The target was a HAMP domain-containing histidine kinase from Myxococcaceae.

Target sequence: MNAVGGTQASEQRQAPVHGRATGLMPVDSPDVLRVDVTEVVGGAVELLSATRRLRGVQVSLELPEDPVPANVSHRRLQQVLLLLLAHAADASNGQGVRVVVDSADDFGDLPPRFQVQVAGASLSARELQAVFLSPMLVGPLHRKLARARELTESMGGTLEVASSAVAGITVTVELPAPGMSSW

Starting binder: DKYLLMFLLNIGVDHIDSKYKGNPRKKKAALEEYGKLPKKIATPAQAKQMERVQKEINEVLAEYDEAIKEQEQ

Modelled complex:
Amino acid sequence: MNAVGGTQASEQRQAPVHGRATGLMPVDSPDVLRVDVTEVVGGAVELLSATRRLRGVQVSLELPEDPVPANVSHRRLQQVLLLLLAHAADASNGQGVRVVVDSADDFGDLPPRFQVQVAGASLSARELQAVFLSPMLVGPLHRKLARARELTESMGGTLEVASSAVAGITVTVELPAPGMSSW
Amino acid sequence: DKYLLMFLLNIGVDHIDSKYKGNPRKKKAALEEYGKLPKKIATPAQAKQMERVQKEINEVLAEYDEAIKEQEQ
């Protein structure tokens, strides 16, 4: 009812900015963007929740109050997070998933870093090695981690996976240090 | 790489295929429910992408239907 209005009735100018997909674009962005890792994490959780992919899974987020800048493609980081969260949801078998984003380094010298943790789950040594194979060579169970690693490396980052029967699965992603550029 | 809605579909289909391995009837039911969800989050600007997503959903459903026929005949 409210006129978001005559001039603004050119909805195409405002619709892409609004909606649940704010900050999400179907068209590729430039290769290098400056993003806030905390926003991309929150957005990925919202997308999976809105599509009910996390049903029955408790997801907790430990995000710093200040932005965590990274000079990476928004789309690629989003895809990494979607893959990691979907993997974690599958591995949790109804248990909790925890995402921790480290506070930004004041000088931009340290890589932005986050972890996705799944308590009570584990990977065998063979499964851990599969993460480093081409996604085309692994079965569906491990393909998400292998794809996430490939995407992470395409952004200049690193992805590590640790697993133990006691601590569960921890996936750690580091992205290229952003430098001292202003945010 | 694919558009966001197609990426979300592919993640969901991979999950369905893994969860209901060997049971195409359950895969079909799951995809019929899951397939409604990308439409709920699509913006008007993503209408073209949503058309492609719906086409892919229909193709996967057809594959499940064929698997059901093979299994239940």

The structures and binding effects described here, however plausible, were all computed rather than measured.

## Mutant 1: A45S

Ala45, in a binder loop, had no lasting contact with the target. The A45S mutant was predicted to bind on par with the starting design, which remained the reference, the best design so far. The binder shifted, but serine found no partner either, probably explaining why the added hydroxyl mattered little.

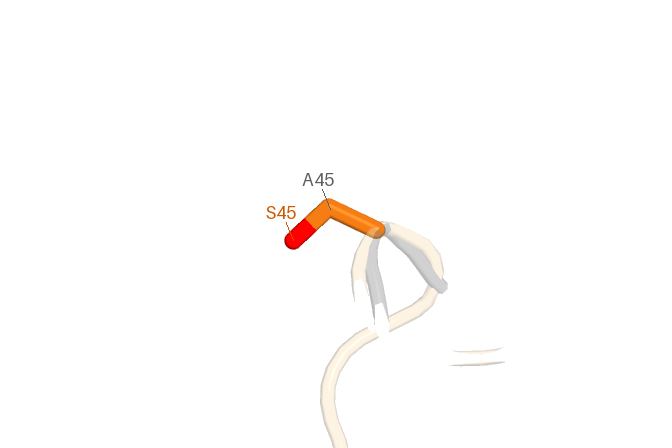
A45S, with the old binder laid onto the new pose, the old side chain gray and the new one orange; target residues, blue in close-ups, are too distant to appear. In every panel, a dashed line is a polar contact in that particular model; the text follows the consensus of the predictions, so the two can differ.

## Mutant 2: D14E

D14E lengthened Asp14, an acidic residue in the binder's first helix with no steady target partner. This mutant was modelled as a weaker binder than the reference and was set aside. It could not be placed reliably on the target, so no contacts explained the loss.

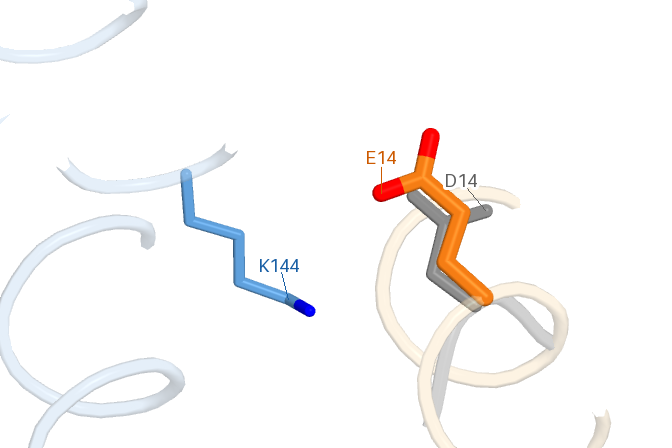
D14E with target Lys144.

## Mutant 3: I11L

Binder Ile11, also in the first helix, rested against target Leu82 and Leu83. Introducing I11L greatly improved the predicted affinity, and this mutant became the reference. The binder shifted, with Leu11 lying against Leu82. Leucine is as large as isoleucine but branches farther from the backbone, a shape that may have better suited both the helix and this hydrophobic patch.

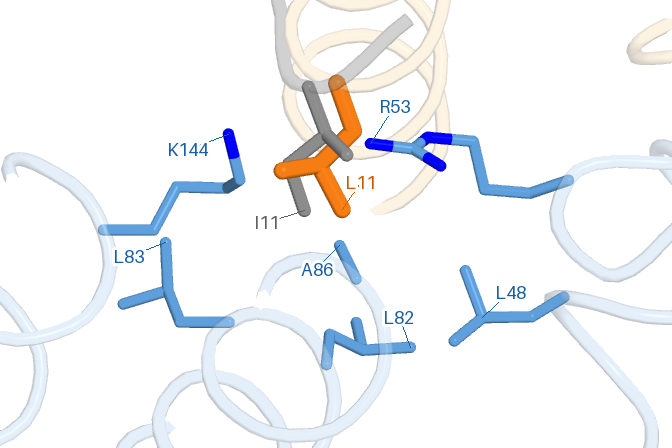
I11L among target Leu48, Arg53, Leu82, Leu83, Ala86 and Lys144.

## Mutant 4: N10E and D14E

Neither Asn10 nor Asp14, a turn apart on the binder's first helix, had a steady target contact. The N10E/D14E mutant was expected to bind more strongly than the reference, and both mutations were carried forward. Glu10 formed a salt bridge with target Arg147, and Glu14 grazed target Pro140 and Lys144. The binder moved, and its His15 lost a hydrogen bond to target Asp90. Acidic side chains plausibly suited this basic surface, but neither mutation could claim the gain: D14E alone had been unfavorable, though before Leu11 was present.

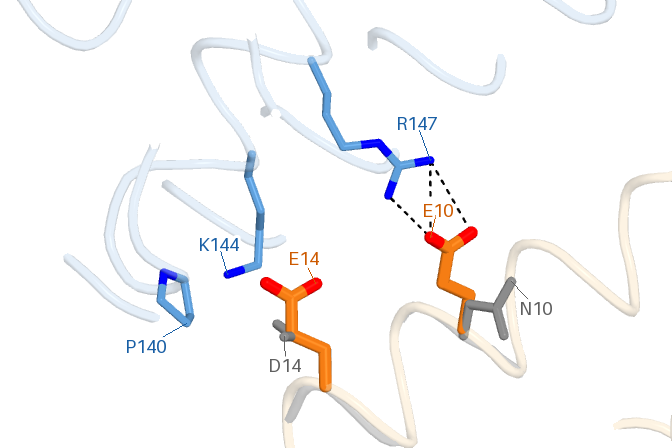
N10E and D14E with target Pro140, Lys144 and Arg147, the old binder laid onto the new pose.

## Mutant 5: A47K

A47K replaced Ala47, which sat in the binder's third helix without engaging the target. The mutant was computed to be neither stronger nor weaker than the reference and was not kept. Despite a shift in pose, lysine gained no lasting contact, so its charge presumably had little to act on.

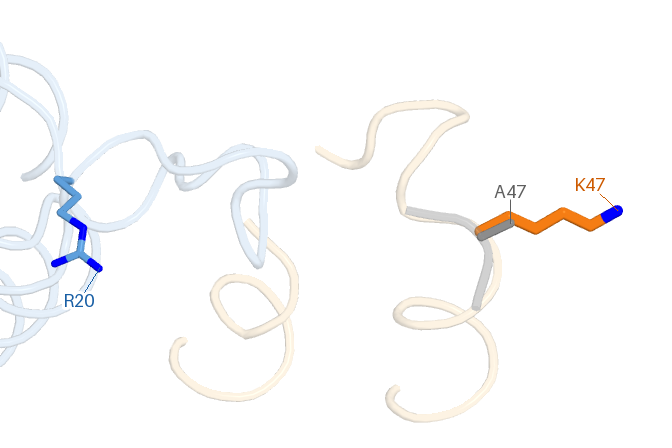
A47K with target Arg20.

## Mutant 6: L4S

Leu4, early in the binder's first helix, leaned on target Leu47. Introducing L4S lowered the predicted affinity, so leucine stayed. The binder took a different pose, with Ser4 only brushing target Gln78 and Gln79. A small polar side chain probably could not replace the hydrophobic contact between the leucines.

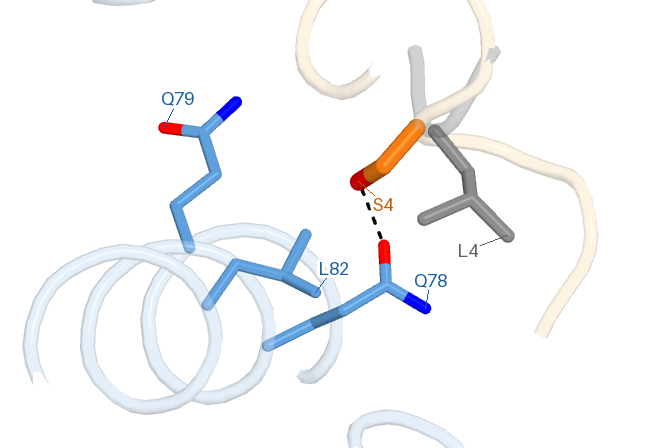
L4S with target Gln78, Gln79 and Leu82, the old binder laid onto the new pose.

## Mutant 7: E10Q

E10Q removed the charge through which binder Glu10 paired with target Arg147, while keeping its approximate shape. Binding was predicted to be on par with the reference, which was retained. In a shifted pose, Gln10 lightly touched target Met1. The salt bridge thus seemed dispensable, perhaps because such pairs often gain little over interacting with water.

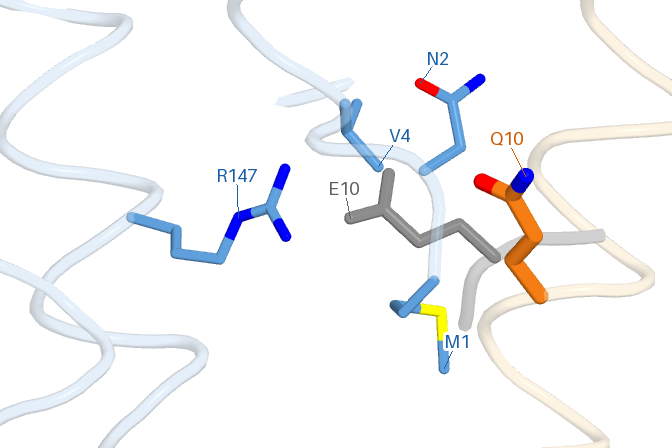
E10Q with target Met1, Asn2, Val4 and Arg147.

## Mutant 8: F7V and L37S

Phe7, in the binder's first helix, lay across target Gln79, Leu82 and Leu83, while Leu37, in its second, met target Thr51 and Arg52. Built from the reference, the F7V/L37S mutant was modelled as the weaker binder and was dropped. It sat differently, with Val7 keeping only Gln79 and Ser37 only Thr51. Lost nonpolar packing was the likely cause, though each mutation's share was unknown.

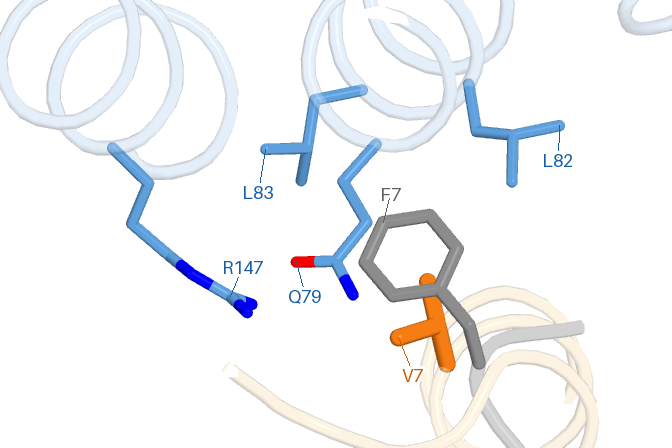
F7V with target Gln79, Leu82, Leu83 and Arg147.

## Mutant 9: L11V

Binder Leu11 rested on target Leu82. Introducing L11V severely compromised the predicted affinity, and the reference stood. No reliable pose emerged. Valine is shorter than leucine and, like the earlier isoleucine, branches next to the backbone, so both reach and shape may have counted against it.

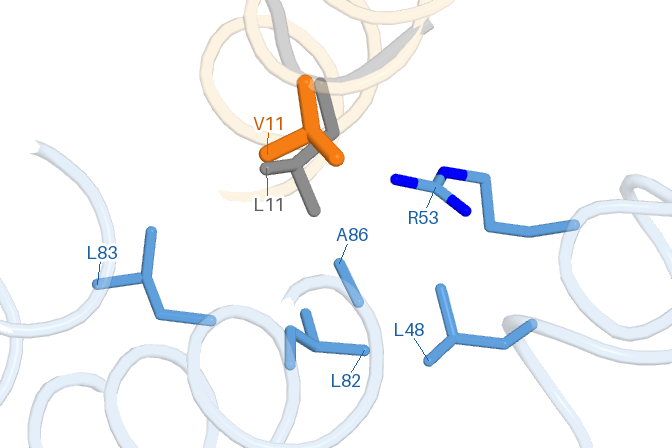
L11V laid onto the earlier pose, with target Leu48, Arg53, Leu82, Leu83 and Ala86.

## Mutant 10: E10K

E10K reversed the charge of binder Glu10, the salt-bridge partner of target Arg147. The mutant was expected to bind far more weakly than the reference and was discarded. Its placement was uncertain, but repulsion from Arg147 would fit the series: neutral glutamine was tolerated, whereas positive lysine was not. Removing an attraction and adding a repulsion can have very different costs.

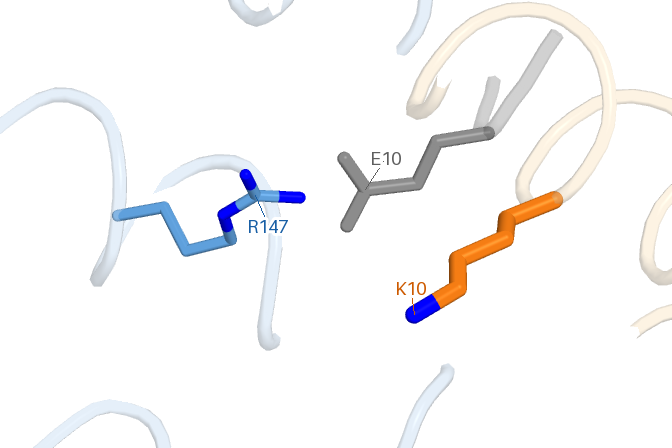
E10K laid onto the earlier pose, with target Arg147.

## Mutant 11: Y3W and Y34L

Tyr3, in the binder's first helix, lay against target Arg75, and Tyr34, in its second, against target Thr51. The Y3W/Y34L mutant was computed to be a weaker binder than the reference, so both tyrosines stayed. The pose shifted, and each new side chain only skimmed the old partner. Tryptophan may have been too bulky or leucine too short; the pair could not separate these possibilities.

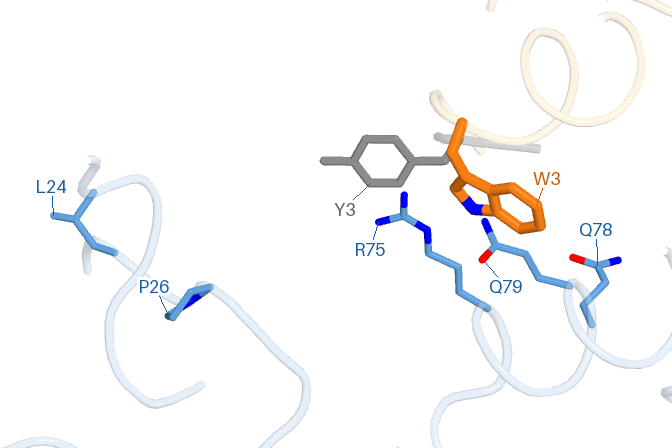
Y3W with target Leu24, Pro26, Arg75, Gln78 and Gln79.

## Mutant 12: F7G and Q46S

Binder Phe7 covered target Gln79, Leu82 and Leu83, whereas Gln46, in a binder loop, had no steady partner. Together, F7G and Q46S sharply reduced the predicted affinity, and neither was kept. There was no dependable pose to inspect. Glycine removes the ring and tends to destabilize helices, making F7G the likelier cause, although Q46S could not be ruled out.

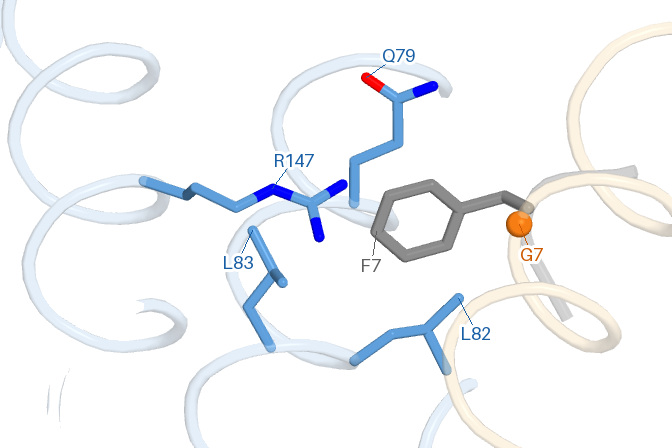
F7G with target Gln79, Leu82, Leu83 and Arg147.

## Mutant 13: E14W and A47Q

Binder Glu14 just reached target Pro140 and Lys144, and binder Ala47 had no lasting contact. The E14W/A47Q mutant was predicted to bind far more weakly than the reference and was rejected. Trp14 settled against target Leu83, Arg143, Lys144 and Arg147, while Gln47 remained unengaged. The binder shifted, and its Glu10 lost the salt bridge to Arg147. Given E10Q, that loss alone seemed insufficient; a bulky ring replacing an acid among basic residues may have disturbed the wider fit, though E14W was not tested alone. Broader contact did not guarantee a better design.

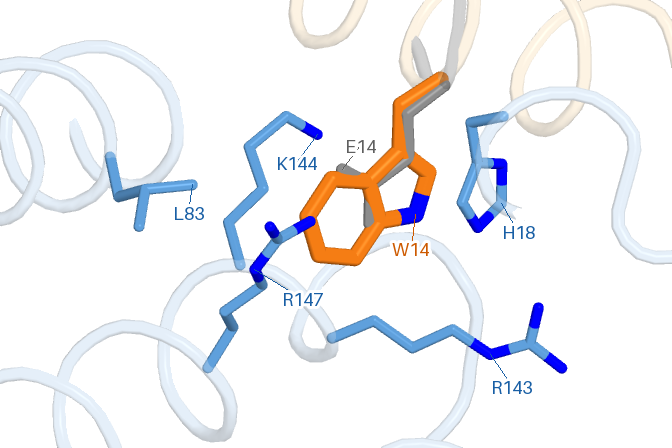
E14W with target His18, Leu83, Arg143, Lys144 and Arg147, the old binder laid onto the new pose.

## Mutant 14: Y34I and I41L

In the binder's second helix, Tyr34 pressed on target Thr51, and Ile41 grazed target Leu47, Ala50 and Thr51. Built from the reference, the Y34I/I41L mutant was modelled as the weaker binder and was not retained. In the shifted pose, Ile34 had no steady contact and Leu41 only brushed Thr51. As with Y34L, a shorter side chain may have failed to match tyrosine's reach, but both replacements came with a second mutation.

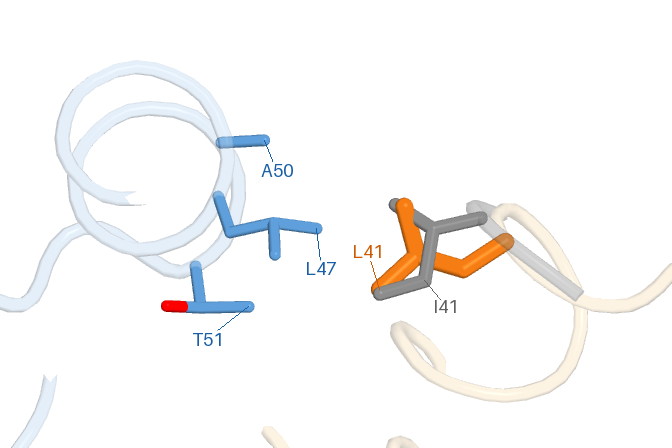
I41L with target Leu47, Ala50 and Thr51.

## Mutant 15: P38L

Pro38 lay within the binder's second helix, without a steady target contact. Introducing P38L greatly improved the predicted affinity, making this mutant the reference. The pose shifted, yet Leu38 made only glancing contact with target Thr51, hardly enough to explain the gain. Proline lacks the backbone amide hydrogen used in helical hydrogen bonds, so replacing it may have steadied the helix carrying binder Tyr34 and Leu37.

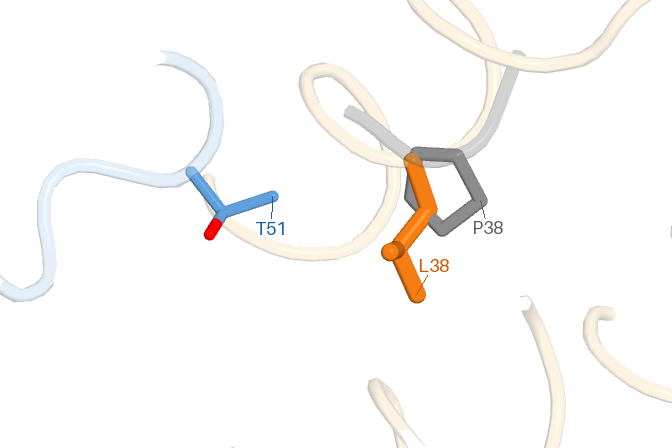
P38L with target Thr51.

## Mutant 16: L11A

Binder Leu11 now made a backbone hydrogen bond with target Arg53 as well as resting on target Leu82. The L11A mutant was expected to bind far more weakly than the reference, so leucine stayed. The mutant had no trustworthy pose. Since alanine favors helices, the loss suggested that this position needed leucine's hydrophobic bulk and not merely a good helix former.

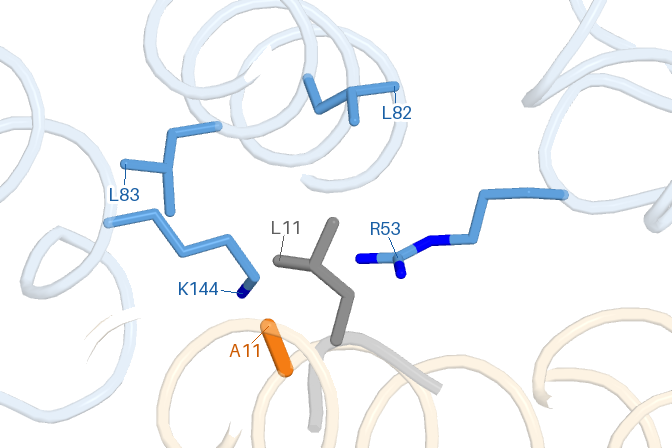
L11A with target Arg53, Leu82, Leu83 and Lys144.

## Mutant 17: Y3F

Y3F removed the hydroxyl from binder Tyr3, which lay against target Met25 and Arg75. The mutant was computed to bind about as well as the reference and did not replace it. Phe3 kept the contact with Arg75 but not Met25, suggesting that the ring did most of the useful work.

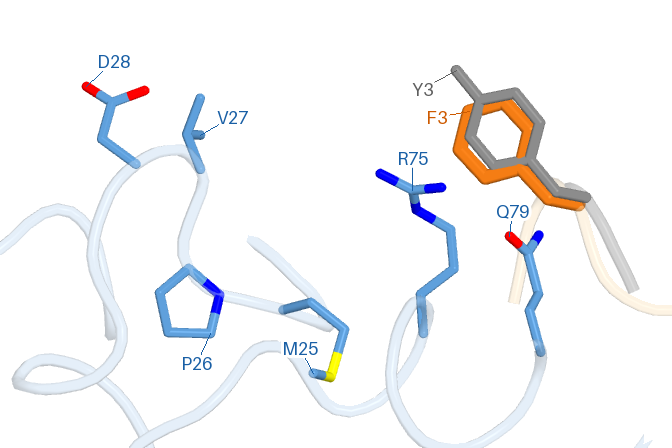
Y3F with target Met25, Pro26, Val27, Asp28, Arg75 and Gln79.

## Mutant 18: F7W

Binder Phe7 still sat against target Gln79, Leu82 and Leu83. Introducing F7W severely compromised the predicted affinity, and phenylalanine was retained. No reliable placement was found, but the larger ring may not have fitted. Together with the valine and glycine double mutants, this pointed to a narrow size preference.

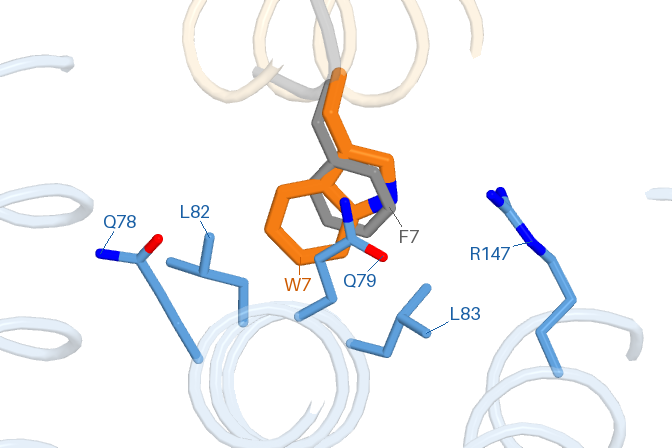
F7W laid onto the earlier pose, with target Gln78, Gln79, Leu82, Leu83 and Arg147.

## What the predictions favored

The best design overall was mutant 15, which carried N10E, I11L, D14E and P38L. It was predicted to bind far better than the starting design, with a confidently modelled interface.

Final binder: DKYLLMFLLELGVEHIDSKYKGNPRKKKAALEEYGKLLKKIATPAQAKQMERVQKEINEVLAEYDEAIKEQEQ

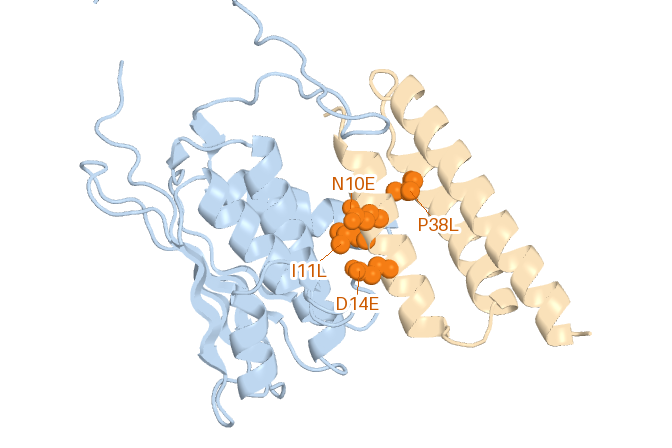
The whole final complex, with the target pale blue, the binder pale orange and side chains that differ from the start as orange spheres.

The predictions favored a closely fitted hydrophobic face on the binder's first helix: Leu4 against target Leu47, Phe7 across target Gln79, Leu82 and Leu83, and Leu8 and Leu11 against target Leu82. At the edges, either tyrosine or phenylalanine at binder position 3 suited target Arg75, and binder His15 rested on target Arg53. Binder Glu10 and Glu14 paired with target Arg147 and Lys144, respectively, although glutamine had served about as well at position 10.

On the binder's second helix, the predictions strongly favored leucine over proline at position 38. Tyr34 and Leu37 together covered target Thr51 and Arg52, and binder Glu33, which was never varied, formed a salt bridge with Arg52.

The clearest binder changes to avoid were isoleucine, valine or alanine at position 11, tryptophan at 7, lysine at 10 and serine at 4. Double mutants also cautioned, less conclusively, against shrinking Phe7, Tyr34 or Leu37 and against placing tryptophan at position 3 or 14.